# Mutating an antibody Fv against a Micromonosporaceae flavin reductase

The surface this antibody covers on the Micromonosporaceae flavin reductase consists mostly of loops, bordered by helices. It is rich in aspartate and glutamate, with prolines, arginine and exposed backbone among them. All structures and outcomes here are computed predictions, with no affinity measurements behind them.

Target sequence: MAIRNSSAVDHAAVRPDWTCSCGDQRWPCPDARMLLLRTTDPCRLSTRAGDWMREAARDLSDVTPAELFERFLSWTRDCG

Starting Fv: VH: QITLKESGPTLVKPTQTLTLTCTVSGFSLTNYNVHWIRQPPGKALEWLGVIYRSDQKYYNAAFMSRLTITKDNSKNQVVLTMNNMDPVDTATYYCARLSLLSSRRDYWGQGTLVTVSS VL: DIQMTQSPSSLSASVGDRVTITCKASQDIYDSVAWYQQKPGKAPKLLIYDGSKRSTGVPDRFSGSGYGTDFTFTISSLQPEDIATYFCQQQRYVTLTFGQGTKLEIK

This is the structural model for those sequences.
């Protein structure tokens, strides 16, 4: 799966299991989170993270909505 | 009820190929990953590999050259094949559904002891 | 390639004692460590995940802490049924690795 923050090419999401190309079991891995926070506007990142969370919800049947929020959105900065 | 059960030969000779089958119940292999782990008698657990729900596979580098994991989703079976067995491969072999994403609960088979000797 | 070095390899303690087991990762694994309990002849049972979270149905006396490379597993008040071998496991990478185990006996 393509990641819009291509500057983190070493930390790309691998669908449908959502592992990280760096070998971490969970994308976004901590390194990917830090890279995204450093390189992406907060409002744009929150929007993209919401999209990723919705895509992951289709792929990851064993993960609750609360777990998806913690994984994809909780680490992003609010833009308000 | 979620269960996993390992089956296959309990005795193999050196150089032979081991084939173990993990039969799962209570969940679909299209939704969950299955791992193989072994434990030599009195020793530490050794992770062998995983087959993801997507059919993507990852192996322990130490075993990669002689290890294959496959599955048949419709038969609820995950199969471990390990070539060129040696007495040091004597161990209890487990299949497991590890809940690494949500971590609420693991499910392990009871294990099967495979002895490699002449 | 991540090595998990667990200590001690064995220990003996009395009922009611506080027991501490440590695990050191050869590189940073954040809080992606699990602790397992294994009784003779049985499959491992998950007790702690993500460094400090208890698995479903695990008693409060079991706890974990640590971040990065140094991790601690604690039984706050040892019970007779806690006789087992305990393992740490790193879960940061798809290639999982286990510590060598700690055999716990009661005096």
């Amino acid at each position: 799966m393509a990641i819009r923050n291509s500057s983190a090419v070493d930390h790309a999401a691998v669908r449908p299991d959502w592992t990280c190309s760096c070998g971490d079991q969970r994308w976004p891995c901590p390194d990917a989170r830090m890279l995204l926070l450093r390189t992406t506007d907060p409002c744009r990142l929150s929007t993209r993270a919401g999209d990723w969370m919705r895509e992951a919800a289709r792929d990851l049947s064993d993960v609750t909505p609360a777990e998806l929020f913690e994984r994809f959105l909780s680490w992003t900065r609010d833009c308000g | 009820q979620i269960t996993l059960k390992e089956s296959g030969p309990t005795l193999v000779k050196p150089t032979q190929t081991l084939t173990l089958t993990c039969t799962v119940s209570g969940f679909s292999l299209t939704n969950y990953n299955v791992h193989w782990i072994r434990q030599p008698p009195g020793k530490a657990l050794e992770w062998l590999g995983v087959i993801y729900r997507s059919d993507q596979k990852y192996y322990n580098a130490a075993f990669m050259s002689r290890l294959t994991i496959t599955k048949d989703n419709s038969k609820n079976q995950v199969v471990l094949t390990m070539n060129n067995m040696d007495p040091v491969d004597t161990a209890t072999y487990y299949c497991a559904r590890l809940s690494l994403l949500s971590s609420r609960r693991d499910y392990w088979g009871q294990g099967t002891l495979v002895t490699v000797s002449s | 390639d991540i090595q998990m070095t667990q200590s001690p390899s064995s220990l003996s303690a009395s009922v009611g004692d506080r027991v501490t087991i440590t695990c050191k990762a050869s590189q940073d694994i954040y809080d992606s460590v699990a602790w397992y309990q294994q009784k003779p002849g049985k499959a491992p049972k998950l007790l702690i995940y993500d460094g400090s979270k208890r698995s479903t149905g695990v008693p409060d006396r079991f706890s974990g802490s640590g971040y990065g490379t140094d991790f601690t597993f604690t039984i706050s008040s040892l019970q007779p049924e806690d006789i087992a071998t305990y393992f740490c496991q790193q879960q940061r990478y798809v290639t999982l690795t286990f510590g060598q185990g700690t055999k716990l006996e009661i005096k």

Numbering runs sequentially along each chain and follows no antibody scheme. In the starting model, heavy-chain CDR-H2 sits against target P16, D17 and T19, while light-chain CDR-L3 follows target G23 to Q25. CDR-H3 reaches from target Q25 and R26 across to D62 and E67. Each trial is compared with the parent, meaning the best design so far.

## Trial 1: heavy-chain S54→R

Heavy-chain S54→R ranks about the same as the parent and is not kept. In CDR-H2, the serine rests on target P16 and hydrogen-bonds to D17, whereas arginine keeps only the proline contact. Among the changes elsewhere, heavy-chain R97 gains a salt bridge to target D62 and heavy-chain R104 loses its bridge to target E67, so gains and losses may cancel.

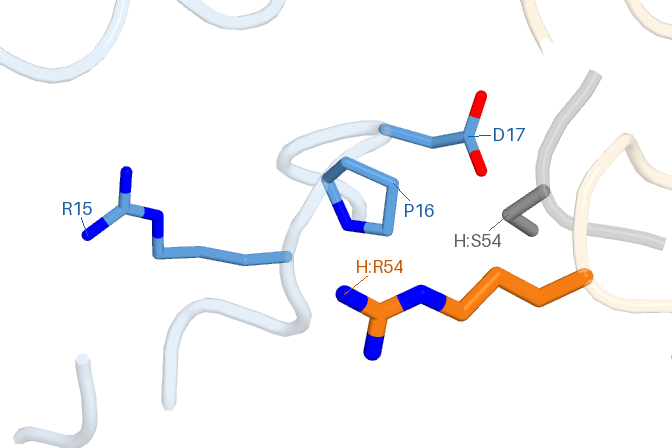
Heavy-chain S54→R near target R15, P16 and D17, with the old side chain gray, the new one orange and target residues blue. Here and below, any dashes link polar atoms that lie close in one sampled model; the discussion ignores those that don't recur across predictions.

## Trial 2: heavy-chain S102→P and light-chain S32→D

With heavy-chain S102→P and light-chain S32→D, the design ranks worse, and the parent stays. The CDR-H3 serine only grazes target D62 and E67, and the CDR-L1 serine has no consistent partner. The variant cannot be placed reliably on the target. Proline might distort its loop, or aspartate might suit this acidic surface poorly, but the effects cannot be separated.

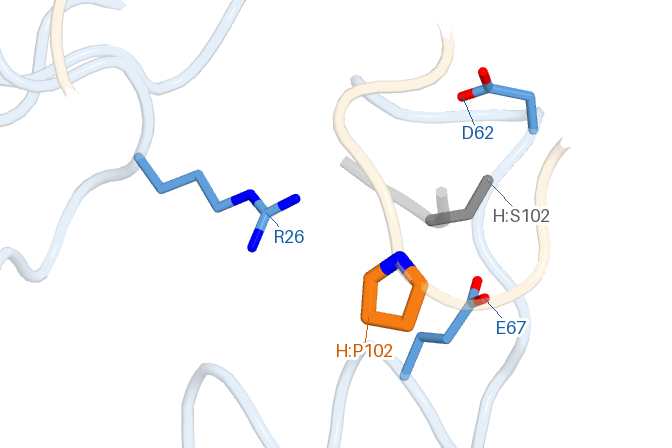
Heavy-chain S102→P with target R26, D62 and E67.

## Trial 3: heavy-chain N33→A

Heavy-chain N33→A is expected to hurt and is dropped. This CDR-H1 asparagine merely brushes target D17, yet the alanine variant has no dependable binding pose. So faint a contact does not explain the result, though the asparagine might support the shape of neighboring loops.

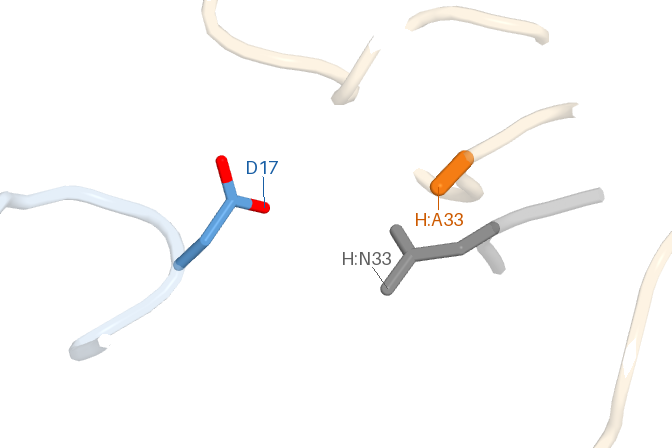
Heavy-chain N33→A beside target D17.

## Trial 4: light-chain R92→N

Light-chain R92→N is predicted to destabilize the complex, so arginine stays. In the parent, this CDR-L3 residue forms salt bridges with target D24 and D31, and its backbone pairs with that of target Q25. The variant's placement is uncertain, but a short, neutral asparagine cannot supply those bridges, which is the likely cost.

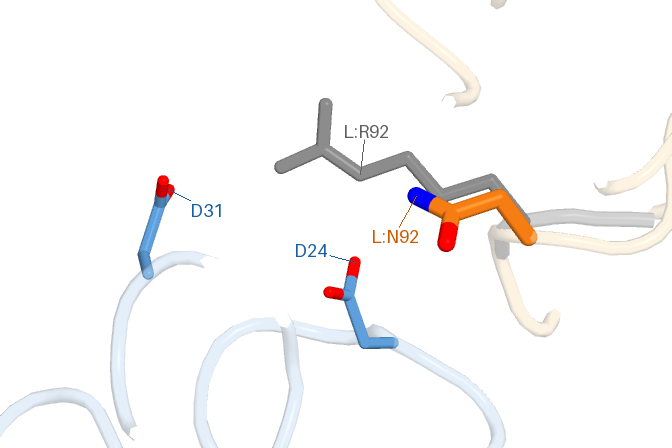
Light-chain R92→N, overlaid on the parent's pose, with target D24 and D31.

## Trial 5: light-chain Y30→F

The light-chain Y30→F variant is predicted to bind more weakly and is set aside. The CDR-L1 tyrosine lies against target P30 and hydrogen-bonds to target D31. Phenylalanine keeps the ring without the hydroxyl, suggesting that the polar group matters in this parent, although no trustworthy pose shows what changes.

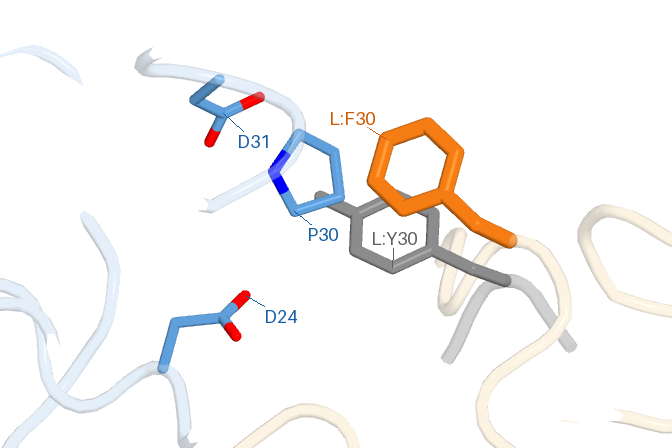
Light-chain Y30→F near target D24, P30 and D31.

## Trial 6: heavy-chain N31→D and Y32→F

Together, heavy-chain N31→D and Y32→F leave the ranking essentially unchanged, and neither is kept. In CDR-H1, position 31 skims target S61 with either side chain, and either ring at position 32 leans on target D62. This tyrosine's hydroxyl appears dispensable.

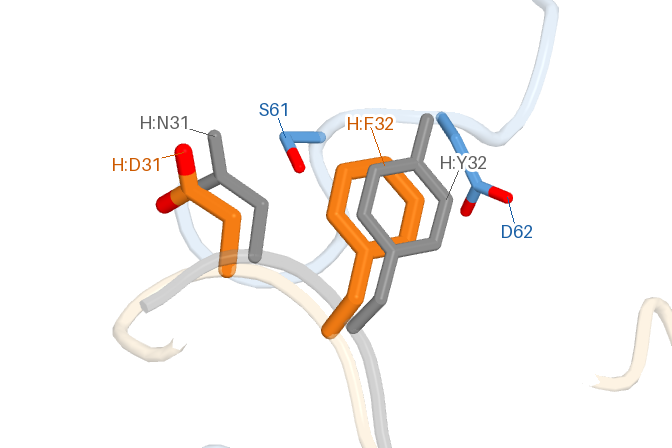
Heavy-chain N31→D and Y32→F with target S61 and D62.

## Trial 7: heavy-chain L101→S

With heavy-chain L101→S, the modelled interface improves, and this becomes the parent. The CDR-H3 leucine lies against target R26, while serine gives that up and only grazes target D62. Meanwhile, heavy-chain R53 trades a hydrogen bond to the target D59 backbone for a salt bridge with D62. A small polar residue may suit these charged surroundings better, or the benefit may be indirect.

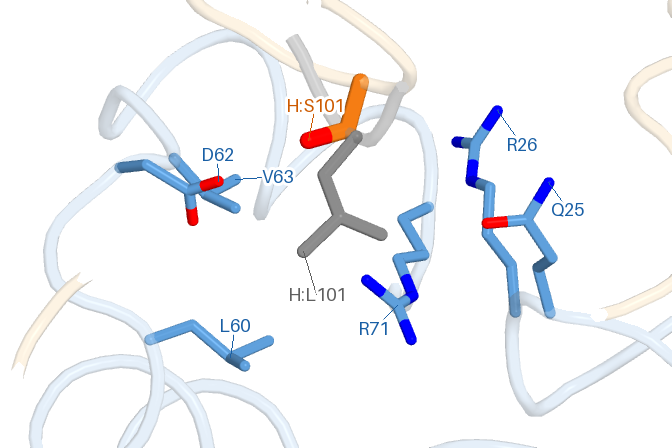
Heavy-chain L101→S among target Q25, R26, D62 and V63.

## Trial 8: heavy-chain Q56→R

Heavy-chain Q56→R is predicted to tighten binding and is carried forward. Glutamine at this CDR-H2 position hardly reaches target D17, but the longer, positively charged arginine forms a salt bridge with it. That pairing is the simplest explanation for the gain.

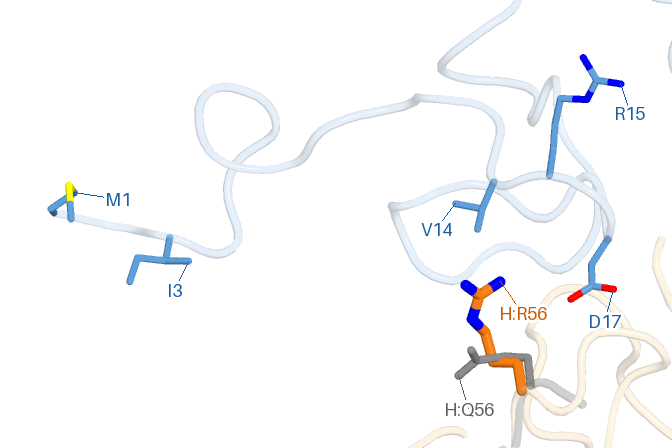
Heavy-chain Q56→R near target V14, R15 and D17.

## Trial 9: heavy-chain L100→I and light-chain Y30→A, D50→N and Y93→D

When heavy-chain L100→I joins light-chain Y30→A, D50→N and Y93→D, the modelled interface deteriorates, and the set is discarded. The isoleucine still meets target Q25 and the alanine still meets target P30. Light-chain position 50, without a regular partner in this parent, now brushes target R26.

Light-chain D93 keeps the backbone hydrogen bond to target Q25 but loses the tyrosine's contact with target G23. Heavy-chain R53 also loses its bridge to target D62. Placing a carboxylate near target D24 is a plausible penalty, though no mutation can be blamed alone.

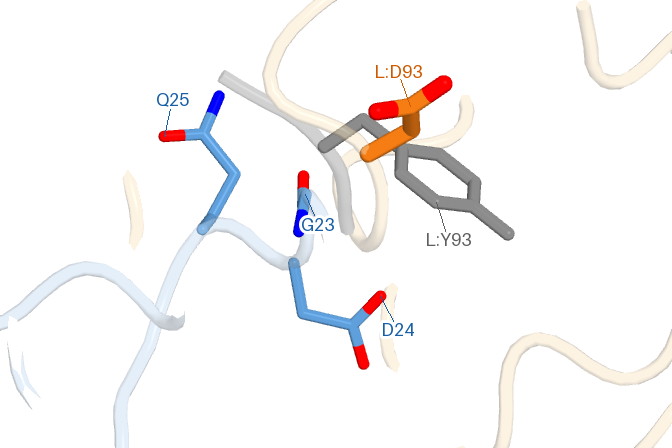
Light-chain Y93→D beside target G23, D24 and Q25.

## Trial 10: heavy-chain Y52→F and light-chain Y93→R

Heavy-chain Y52→F with light-chain Y93→R ranks better, and both enter the parent. Phenylalanine covers target D17 and T19 as tyrosine does. The arginine retains contact with target G23 and Q25 while adding a salt bridge to D24 and a hydrogen bond to the C22 backbone.

These additions probably outweigh the lost links from heavy-chain R53 to target D62 and from light-chain Q91 to target Q25. A preference for positive charge also fits the aspartate in trial 9, but neither trial isolates light-chain position 93.

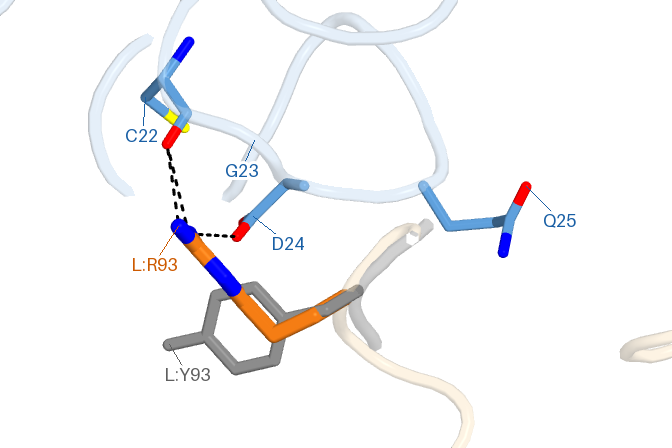
Light-chain Y93→R with target C22, G23, D24 and Q25.

## Trial 11: heavy-chain R53→K and S102→R

Heavy-chain R53→K and S102→R make little predicted difference and are not adopted. Lysine preserves the hydrogen bond to the target D59 backbone and touches P16. The new arginine contacts target V63 and forms a salt bridge with D62, but sits close to the like-charged target R71. That repulsion, plus the loss of the bridge from heavy-chain R104 to target E67, may offset the gains.

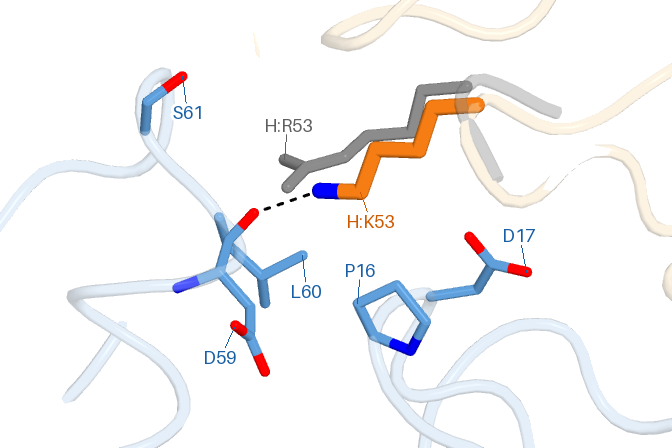
Heavy-chain R53→K near target P16, D17 and D59.

## Trial 12: light-chain Q91→T

Light-chain Q91→T ranks about level with the parent, which is retained. Both side chains at this CDR-L3 position make only marginal contact with target Q25, so there seems little to lose or gain.

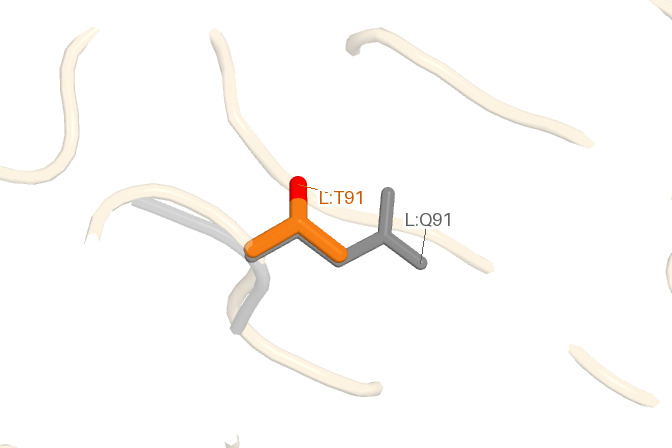
Light-chain Q91→T, with no target residue close enough to draw.

## Trial 13: heavy-chain L98→Q and S103→G, light-chain S32→Y and V94→I

The combination of heavy-chain L98→Q and S103→G with light-chain S32→Y and V94→I is predicted to stabilize the complex and becomes the parent. In CDR-H3, position 98 still has no lasting target contact, and the glycine just grazes target E67.

The light-chain tyrosine reaches target R26, which serine does not. Isoleucine keeps valine's contacts with target T19, G23 and Q25, including the backbone hydrogen bond to G23, and extends to D24. Heavy-chain R56 gains contact with target V14 and a hydrogen bond to T19, while light-chain R93 loses its backbone bond to target Q25. Fuller packing is a reasonable explanation, but the credit belongs to the whole set.

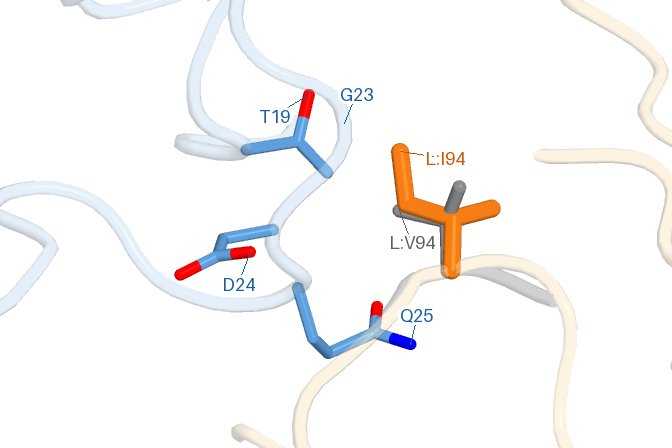
Light-chain V94→I among target T19, G23, D24 and Q25.

## Trial 14: heavy-chain S99→L

Heavy-chain S99→L is expected neither to help nor to hurt, and serine stays. Unlike serine, leucine reaches target D62, and heavy-chain R53 gains a salt bridge to target D17. However, its CDR-H3 neighbors L100 and S102 stop resting on target Q25 and D62, respectively, so the packing seems merely redistributed.

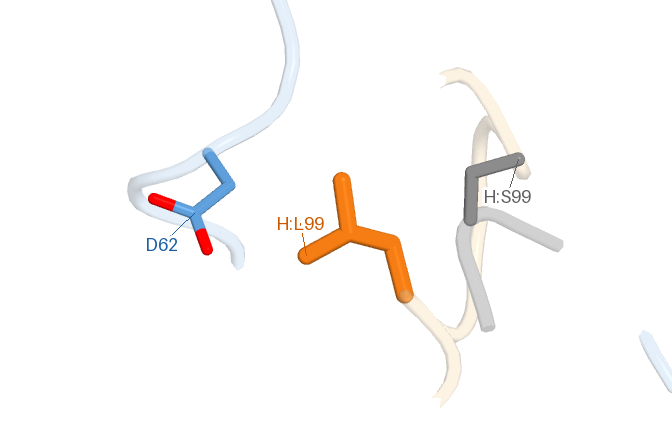
Heavy-chain S99→L beside target D62.

## Trial 15: light-chain S55→A

Predicted binding holds steady with light-chain S55→A, which is not kept. Neither residue engages the target from this CDR-L2 position. Heavy-chain S102 loses its packing against target D62, as does light-chain I94 against target Q25, apparently at little cost.

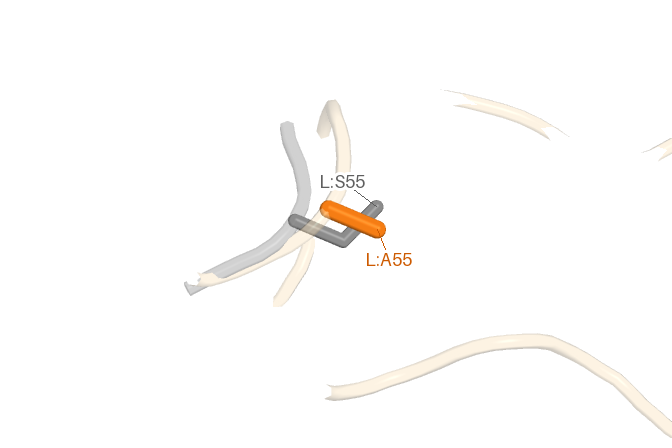
Light-chain S55→A, with no target residue near enough to show.

## Trial 16: light-chain Y49→K

Light-chain Y49→K brings no clear change in rank, so the parent stands. This framework position goes from skimming target E67 to skimming target R26. Heavy-chain S99 and L100 gain hydrogen bonds to target D62, but CDR-H3 also gives up packing against target Q25 and D62, possibly an even exchange.

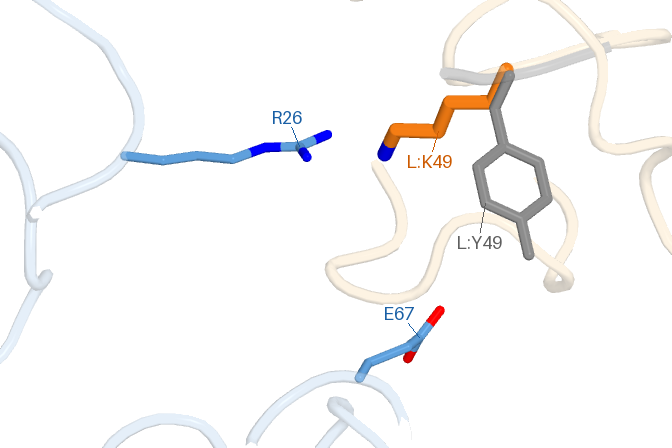
Light-chain Y49→K with target R26 and E67.

## Trial 17: heavy-chain N31→S

After heavy-chain N31→S, the design ranks much as before, and the mutation is left out. Serine loses the asparagine's faint contact with target S61. Along with trial 6, this suggests a tolerant position at the rim.

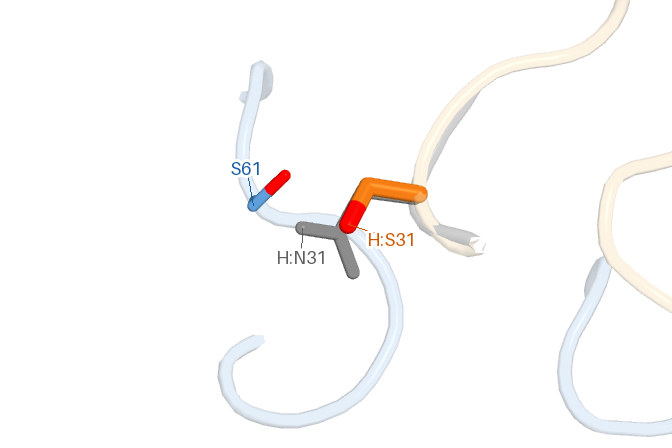
Heavy-chain N31→S near target S61.

## The resulting design

The best design comes from trial 13 and ranks far better than the start, with a confidently predicted interface. It carries heavy-chain Y52→F, Q56→R, L98→Q, L101→S and S103→G, plus light-chain S32→Y, Y93→R and V94→I.

Final Fv: VH: QITLKESGPTLVKPTQTLTLTCTVSGFSLTNYNVHWIRQPPGKALEWLGVIFRSDRKYYNAAFMSRLTITKDNSKNQVVLTMNNMDPVDTATYYCARQSLSSGRRDYWGQGTLVTVSS VL: DIQMTQSPSSLSASVGDRVTITCKASQDIYDYVAWYQQKPGKAPKLLIYDGSKRSTGVPDRFSGSGYGTDFTFTISSLQPEDIATYFCQQQRRITLTFGQGTKLEIK

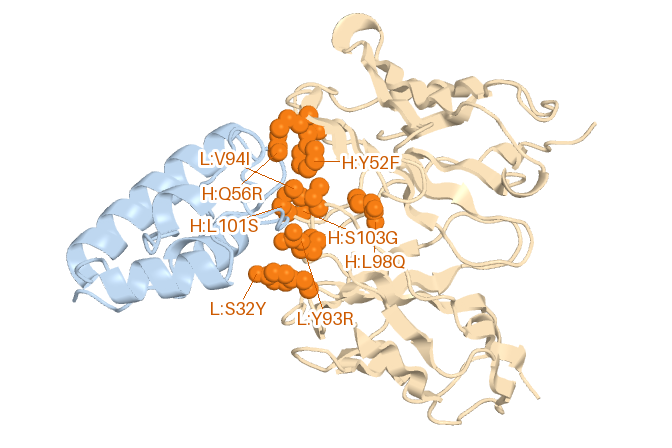
The whole final complex, with the target pale blue, the binder pale orange and side chains that differ from the start as orange spheres.

## What this target wants from a binder

The predictions favor long, positive side chains facing the target's carboxylates. Heavy-chain R56, R97 and R104 pair with target D17, D62 and E67, respectively. Light-chain R92 and R93 share target D24, and light-chain K53 meets target E70. Target R26 takes the opposite charge, light-chain D50, along with the ring of light-chain Y32.

Around these pairs, the models favor an aromatic residue at heavy-chain 52 over target D17 and T19, and tyrosine at light-chain 30 against target P30. A branched hydrophobic residue at light-chain 94 fits where CDR-L3 hydrogen-bonds to the target backbone. At heavy-chain 101, small, polar serine is preferred to leucine.

The predictions argue against removing light-chain R92's charge or light-chain Y30's hydroxyl, and against trimming heavy-chain N33 to alanine. Aspartate at light-chain 32 or 93 and proline at heavy-chain 102 are also suspect, though tested only in combinations. Extra CDR-H3 contacts with target D62 bring no predicted gain when they come at the expense of existing ones.